A nanobody against a halobacterial PepSY domain-containing protein

Our target was a PepSY domain-containing protein from Halobacteria, and the sequence may represent just one domain of it. The binder was a nanobody of 118 residues. Both chains are numbered sequentially, without an antibody numbering scheme.

Target sequence: MVDVPDEETAAEIAERYAEAECTGQFGTVTDVGKQDAEWVVAFETHTFSETYTHRVRITERVGNVIAHERSSRFE

Starting nanobody: EVQLVESGGGLVQPGGSLRLSCTASGMSSDIEKIGWYRQAPGNQRELAATIYDDSKTKYADSVKGRFTISRDKNTVYLQMNSLKPEDTAVYYCHLEFVREGSIYFLYWGQGTQVTVSS

Folding the sequences together gives this model.
């Protein structure tokens, strides 16, 4: 019994996280995968001048974002 | 693998004190900042306190003078004094480091509940 049973739920959690914690406007989900008991969602956010790439790891059981990798703004 | 181990939460009366700790391990480079965010029911997660690699600190206005963050290597402590009901929240350890000069790694703990209630 898990709170994140599928890709759609993982993507929704990533979007909520991005709206709360990331610079820019949520753009598109570029990949959703699962390894062990964690989802990995890749997505982009956009400002007028920059695109940021993100990967978040989300626990399957409770839906916590536990790790977040993002590109540098100046990269 | 990066791991954050949090402890120290609980139930306390108004005016009381608690001390949170968070130990980070498994980083591939030096910690840039480590600290605590909190989330009360119905609110967005907000910064409470953080300490940077140069030992500068940053506090939310609502906790200044009552909370003190300190760091010993990869363990960060949050001393919370004069606690108020509005400090009730889940407190999340937060870690950031940078690798290859441009890729940011941000980690969140599982959270520890702090409840301030008579």
């Amino acid at each position: 019994m898990v709170d994140v049973p599928d890709e759609e739920t993982a993507a929704e959690i990533a979007e909520r996280y991005a709206e709360a914690e990331c610079t820019g406007q949520f753009g598109t989900v570029t990949d959703v995968g699962k390894q062990d008991a964690e989802w990995v969602v890749a997505f982009e956010t956009h400002t007028f001048s920059e695109t940021y790439t993100h990967r978040v790891r989300i626990t399957e059981r409770v839906g916590n974002v536990i790790a977040h990798e993002r590109s540098s703004r100046f990269e | 693998e990066v791991q954050l181990v949090e402890s120290g939460g609980g139930l306390v009366q108004p005016g009381g004190s608690l001390r949170l700790s968070c130990t980070a391990s498994g980083m591939s480079s030096d910690i840039e900042k480590i600290g605590w965010y909190r989330q009360a029911p119905g609110n967005q997660r907000e910064l409470a306190a953080t300490i940077y690699d140069d030992s500068k600190t940053k506090y939310a206005d609502s906790v200044k003078g009552r909370f003190t963050i300190s760091r010993d290597k990869n363990t960060v402590y949050l001393q919370m004094n004069s606690l108020k009901p509005e400090d009730t929240a889940v407190y999340y350890c937060h870690l950031e480091f940078v690798r290859e000069g441009s890729i940011y790694f941000l980690y969140w703990g599982q959270g520890t509940q702090v409840t301030v209630s008579s």

The site lay along the target's residues V65 to S71, mostly strand, together with R57 on a strand and the helical residues Y17 and E21. The nanobody's CDR3 loop ran alongside this stretch, with backbone hydrogen bonds from its S102, Y104 and L106 to the target's S72, R70 and H68, respectively. Between them, the binder's I103 and F105 rested against the target's E69, and Y107 against A67. Just beyond the loop, framework residue W108 met the target's Y17, E21, V65 and I66.

Every structure and binding effect here was predicted from computer models of the interface, and none was measured. Each variant carried one replacement in the binder and was compared with the template, meaning the best design up to that point.

1. Judged against the starting template, I103L conferred diminished predicted binding. Isoleucine at this CDR3 position had rested against the target's E69, but with leucine the complex could not be modelled reliably, so we had no new contacts to read. The two side chains differ only in where they branch, which suggests that shape mattered here.

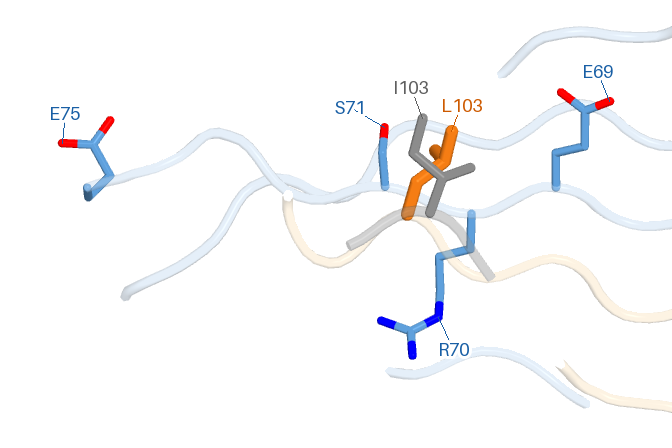
The I103L replacement near the target's E69, R70, S71 and E75, with the old side chain in gray, the new one in orange and target residues in blue. Dashes in these pictures mark polar contacts in a single prediction; the discussion ignores those that don't recur across predictions.

2. Checked in silico, Y104E looked like a major upgrade. Tyrosine had lain against the target's R70 and S72. Glutamate gave up the S72 contact, kept the backbone hydrogen bond and packing with R70, and added a salt bridge to that arginine. The binder's L106 also came into contact with R70. Pairing opposite charges probably drove the gain, and this variant became the template.

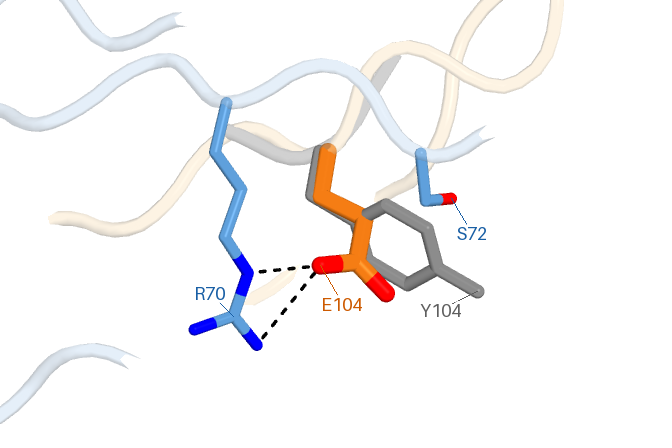
The Y104E replacement with the target's R70 and S72.

3. Introduced into that template, E104L produced a large predicted loss in binding. Leucine preserved the backbone hydrogen bond and still leaned on the target's R70, but the salt bridge vanished, as did the contact between the binder's L106 and R70. Nonpolar packing was apparently a poor substitute for a negative charge.

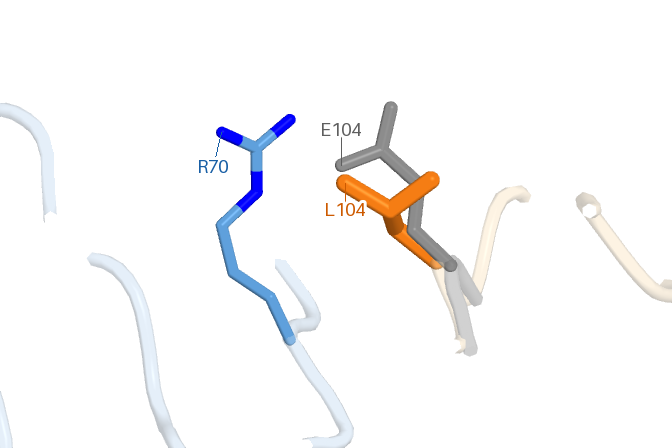
The E104L replacement with the target's R70.

4. After L106F, the binder was predicted to bind more tightly. Like leucine, phenylalanine made a backbone hydrogen bond to the target's H68 and sat against both H68 and R70. The partners were the same, but a flat aromatic ring may have fitted better against the histidine ring and the arginine's planar tip. We carried L106F forward.

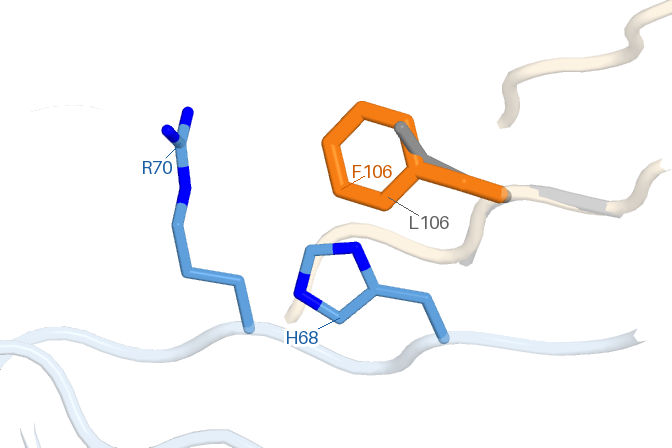
The L106F replacement with the target's H68 and R70.

5. Compared with the updated template, S102E conferred improved predicted binding. By this stage the serine only grazed the target's R70, and glutamate merely brushed R70, S71 and S72. Such faint contacts did not explain the gain, although longer-range attraction to nearby arginines may have helped. S102E joined the template.

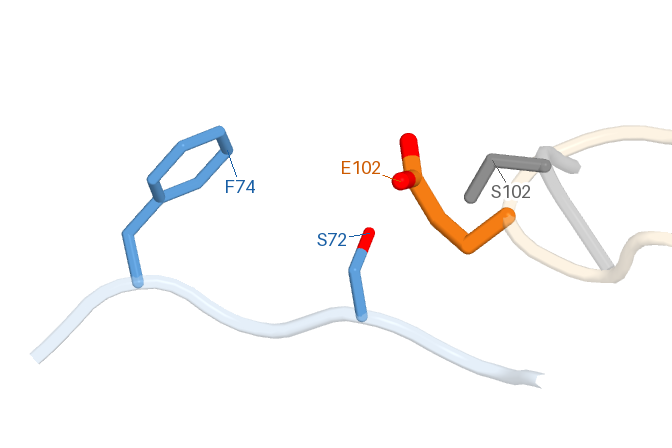
The S102E replacement with the target's S72 and F74.

6. In the models, F105W looked like a downgrade. Phenylalanine had been lying against the target's E69, and tryptophan did the same without finding another partner. The contacts offered no clear cause, but the larger ring may have been harder to accommodate there. We kept phenylalanine.

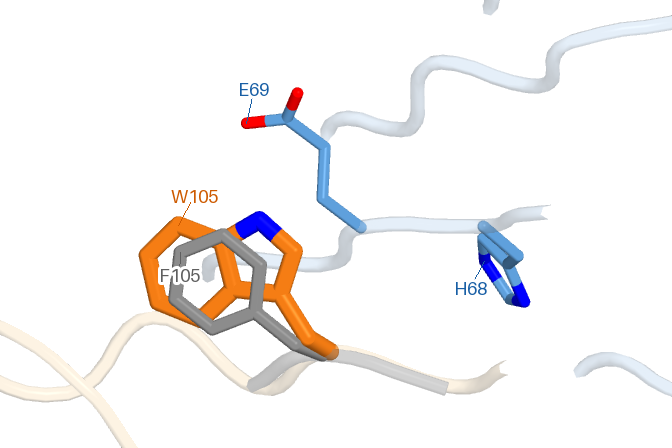
The F105W replacement with the target's H68 and E69.

7. Placed in the same template, F105D produced a loss in predicted binding. Where phenylalanine had packed against the target's E69, aspartate brought a second negative charge close to it. There were gains elsewhere: the binder's R99 formed a salt bridge with E69, I103 settled against E69, and E104 against R70. Repulsion and the lost packing at 105 presumably outweighed them.

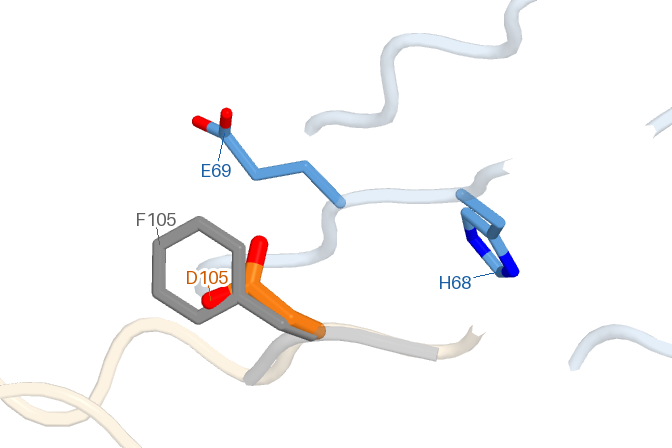
The F105D replacement with the target's H68 and E69.

8. After Y107W, the binder was expected to bind far more loosely. Tyrosine, at the end of CDR3, had covered the target's small A67, whereas the tryptophan variant yielded no trustworthy arrangement of the complex. The double ring may have been too bulky, though we had no contacts with which to check that idea.

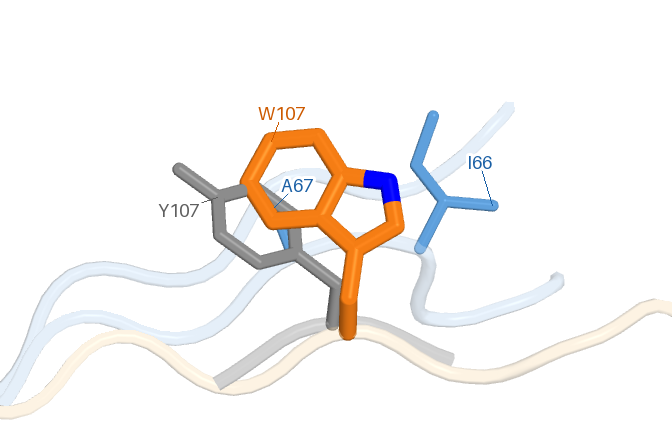
The Y107W replacement with the target's I66 and A67.

9. Set against the template, I103Y conferred weaker modelled binding. Isoleucine in this template made only glancing contact with the target's R70 and S71, while tyrosine pressed against E69 and S71. More contact therefore brought no benefit. One possibility is that isoleucine, which branches at its beta carbon and favors an extended backbone, served mainly to hold the loop in shape.

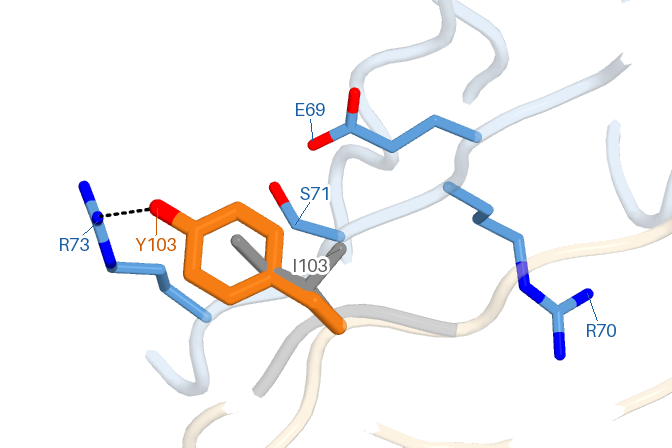
The I103Y replacement with the target's E69, R70, S71 and R73.

10. Tested computationally, E104Y looked like a severe downgrade. Restoring the original tyrosine preserved the backbone hydrogen bond to the target's R70 and laid a ring against it, but removed the salt bridge. Even with F106 and E102 in place, the binder seemed to depend on the charge at 104.

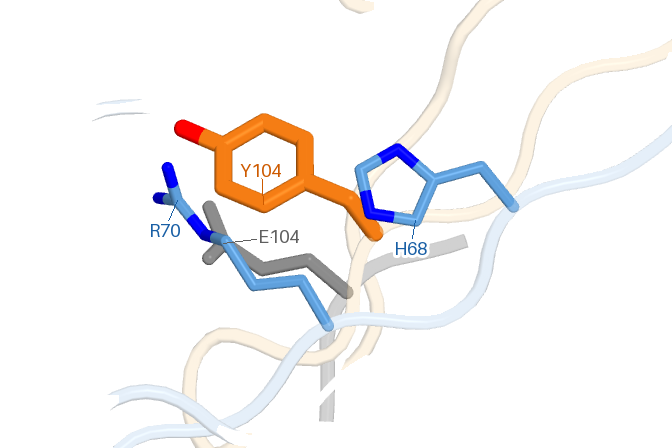
The E104Y replacement with the target's H68 and R70.

11. Introduced into the template, I103V produced essentially no net change in predicted binding. Valine skimmed the target's R70 and S71 just as isoleucine had. It is one carbon smaller but also beta-branched, which fitted the idea that this position supported the loop's shape. The template retained isoleucine.

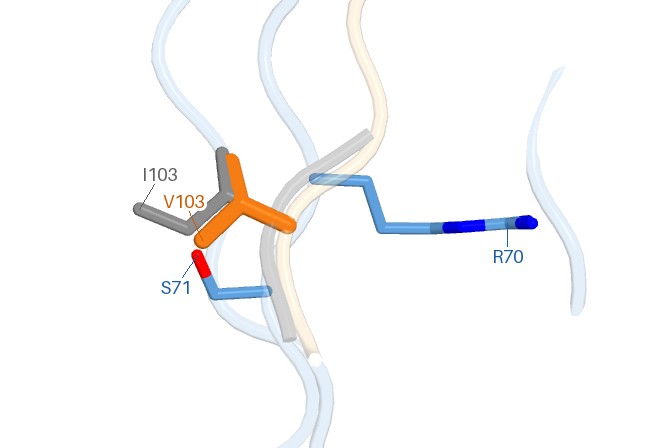
The I103V replacement with the target's R70 and S71.

12. With I103W, the models had the binder holding much more loosely. Tryptophan replaced isoleucine's light touch with packing against the target's E69, R70 and S71. As with tyrosine, a larger contact surface came with a poorer result, perhaps because the bulky ring strained the pairing of loop and strand.

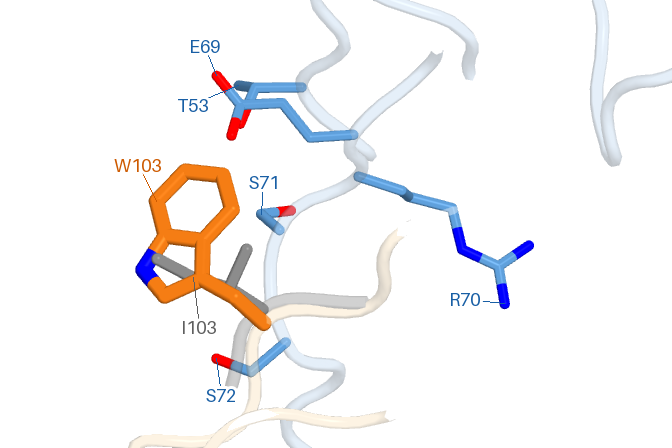
The I103W replacement with the target's T53, E69, R70, S71 and S72.

13. Judged against the template, F105V conferred improved predicted binding. Valine maintained phenylalanine's contact with the target's E69. Around it, the binder's R99 gained a salt bridge to E69, I103 came to rest on E69, and E104 on R70. The same additions had appeared with aspartate, so a smaller side chain may have made room for them, and valine did so without a repelling charge. This variant became the template.

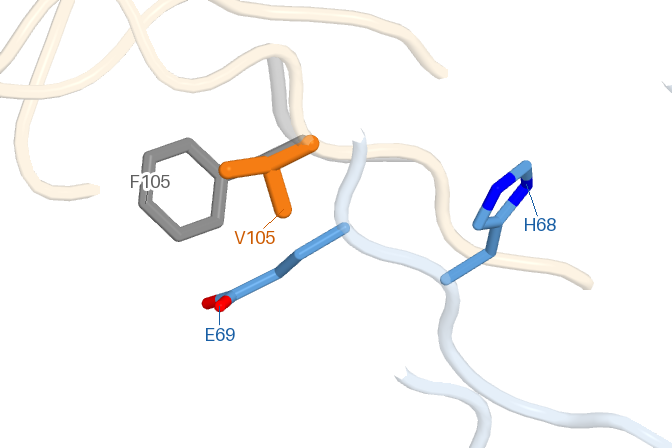
The F105V replacement with the target's H68 and E69.

14. Checked in silico, Y107R looked like a steep downgrade. In the new template, tyrosine both covered the target's A67 and hydrogen-bonded to its R57. Arginine still reached A67, but it lost the hydrogen bond and put a positive charge beside R57. Repulsion, along with the loss of the ring, was a plausible cause.

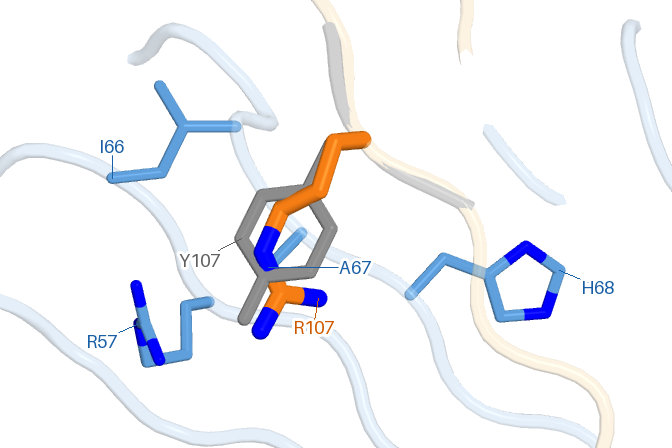
The Y107R replacement with the target's R57, I66, A67 and H68.

15. Built into the template, E104P produced a large loss in predicted binding. Glutamate had engaged the target's R70 through its backbone, its packing and its charge, and with proline no dependable model of the complex emerged. Proline has neither a charge nor a backbone amide hydrogen, so it probably undermined both the salt bridge and the strand pairing.

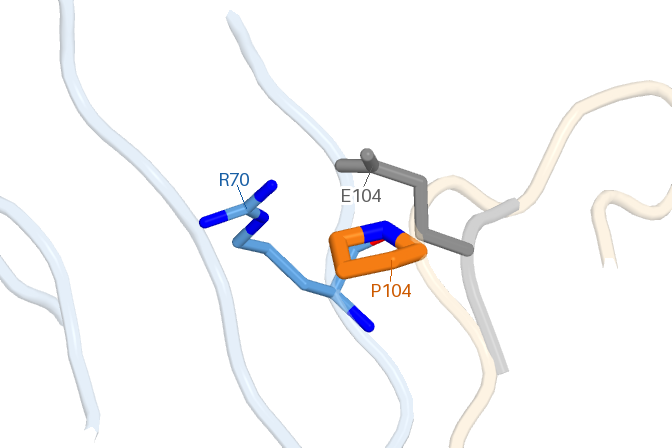
The E104P variant laid onto the earlier design's pose, with the target's R70.

16. After E104G, the binder was predicted to bind more loosely. Glycine retained the backbone hydrogen bond to the target's R70 but lost the packing and the salt bridge, and the binder's Y107 also let go of R57. The backbone bond alone appeared insufficient. The contacts did not explain why this drop was milder than those with leucine or tyrosine.

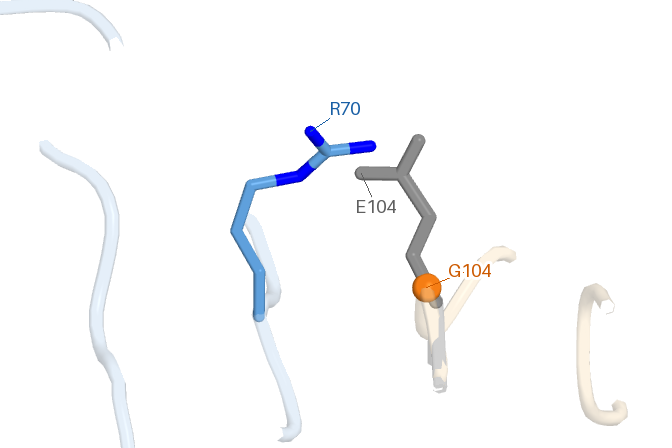
The E104G replacement with the target's R70.

17. Relative to the template, Y107F conferred no appreciable change in predicted binding. Removing the hydroxyl eliminated the hydrogen bond to the target's R57, while the ring stayed against A67. That suggested the ring mattered more than the hydrogen bond. The template kept its tyrosine.

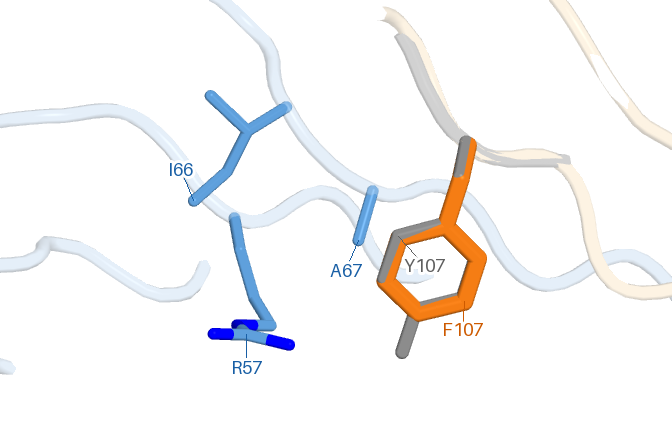
The Y107F replacement with the target's R57, I66 and A67.

The best design overall was the variant from step 13, carrying S102E+Y104E+F105V+L106F. Its interface was modelled with confidence, and its predicted binding was far better than that of the starting nanobody.

Final nanobody: EVQLVESGGGLVQPGGSLRLSCTASGMSSDIEKIGWYRQAPGNQRELAATIYDDSKTKYADSVKGRFTISRDKNTVYLQMNSLKPEDTAVYYCHLEFVREGEIEVFYWGQGTQVTVSS

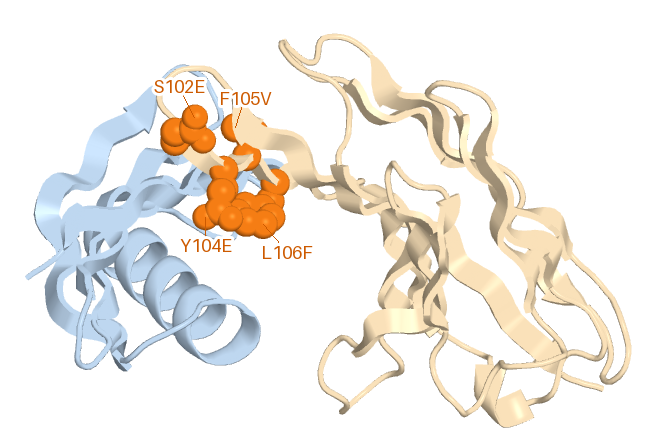
The whole final complex, with the target in pale blue, the binder in pale orange and the side chains that differ from the start as orange spheres.

So what did this target want? The predictions favored a binder that paired its backbone with the target's strand, through 104 to R70, 106 to H68 and 108 to I66. The clearest side-chain preference was for glutamate at binder position 104, facing the target's R70. At 106, phenylalanine was preferred over leucine against H68 and R70. Position 107 suited a single aromatic ring over A67, with or without a hydroxyl. Small, nonpolar, beta-branched residues did best near the target's E69: valine at 105, and isoleucine or valine at 103. Glutamate at 102 also helped, for less certain reasons.

The final model also relied on the binder's W108, which hydrogen-bonded to the target's Y17 and nestled against Y17, E21 and V65. Salt bridges ran from the binder's E1, R45 and R99 to the target's R57, E21 and E69, respectively. Those binder positions were never varied, so their individual worth remained untested.

The predictions argued against giving up the charge at 104, against leucine or aromatic rings at 103, and against tryptophan at 105 or 107. They also disfavored like charges, whether aspartate beside the target's E69 or arginine beside its R57. Along this strand, they favored complementary charge and well-fitted side chains over added bulk.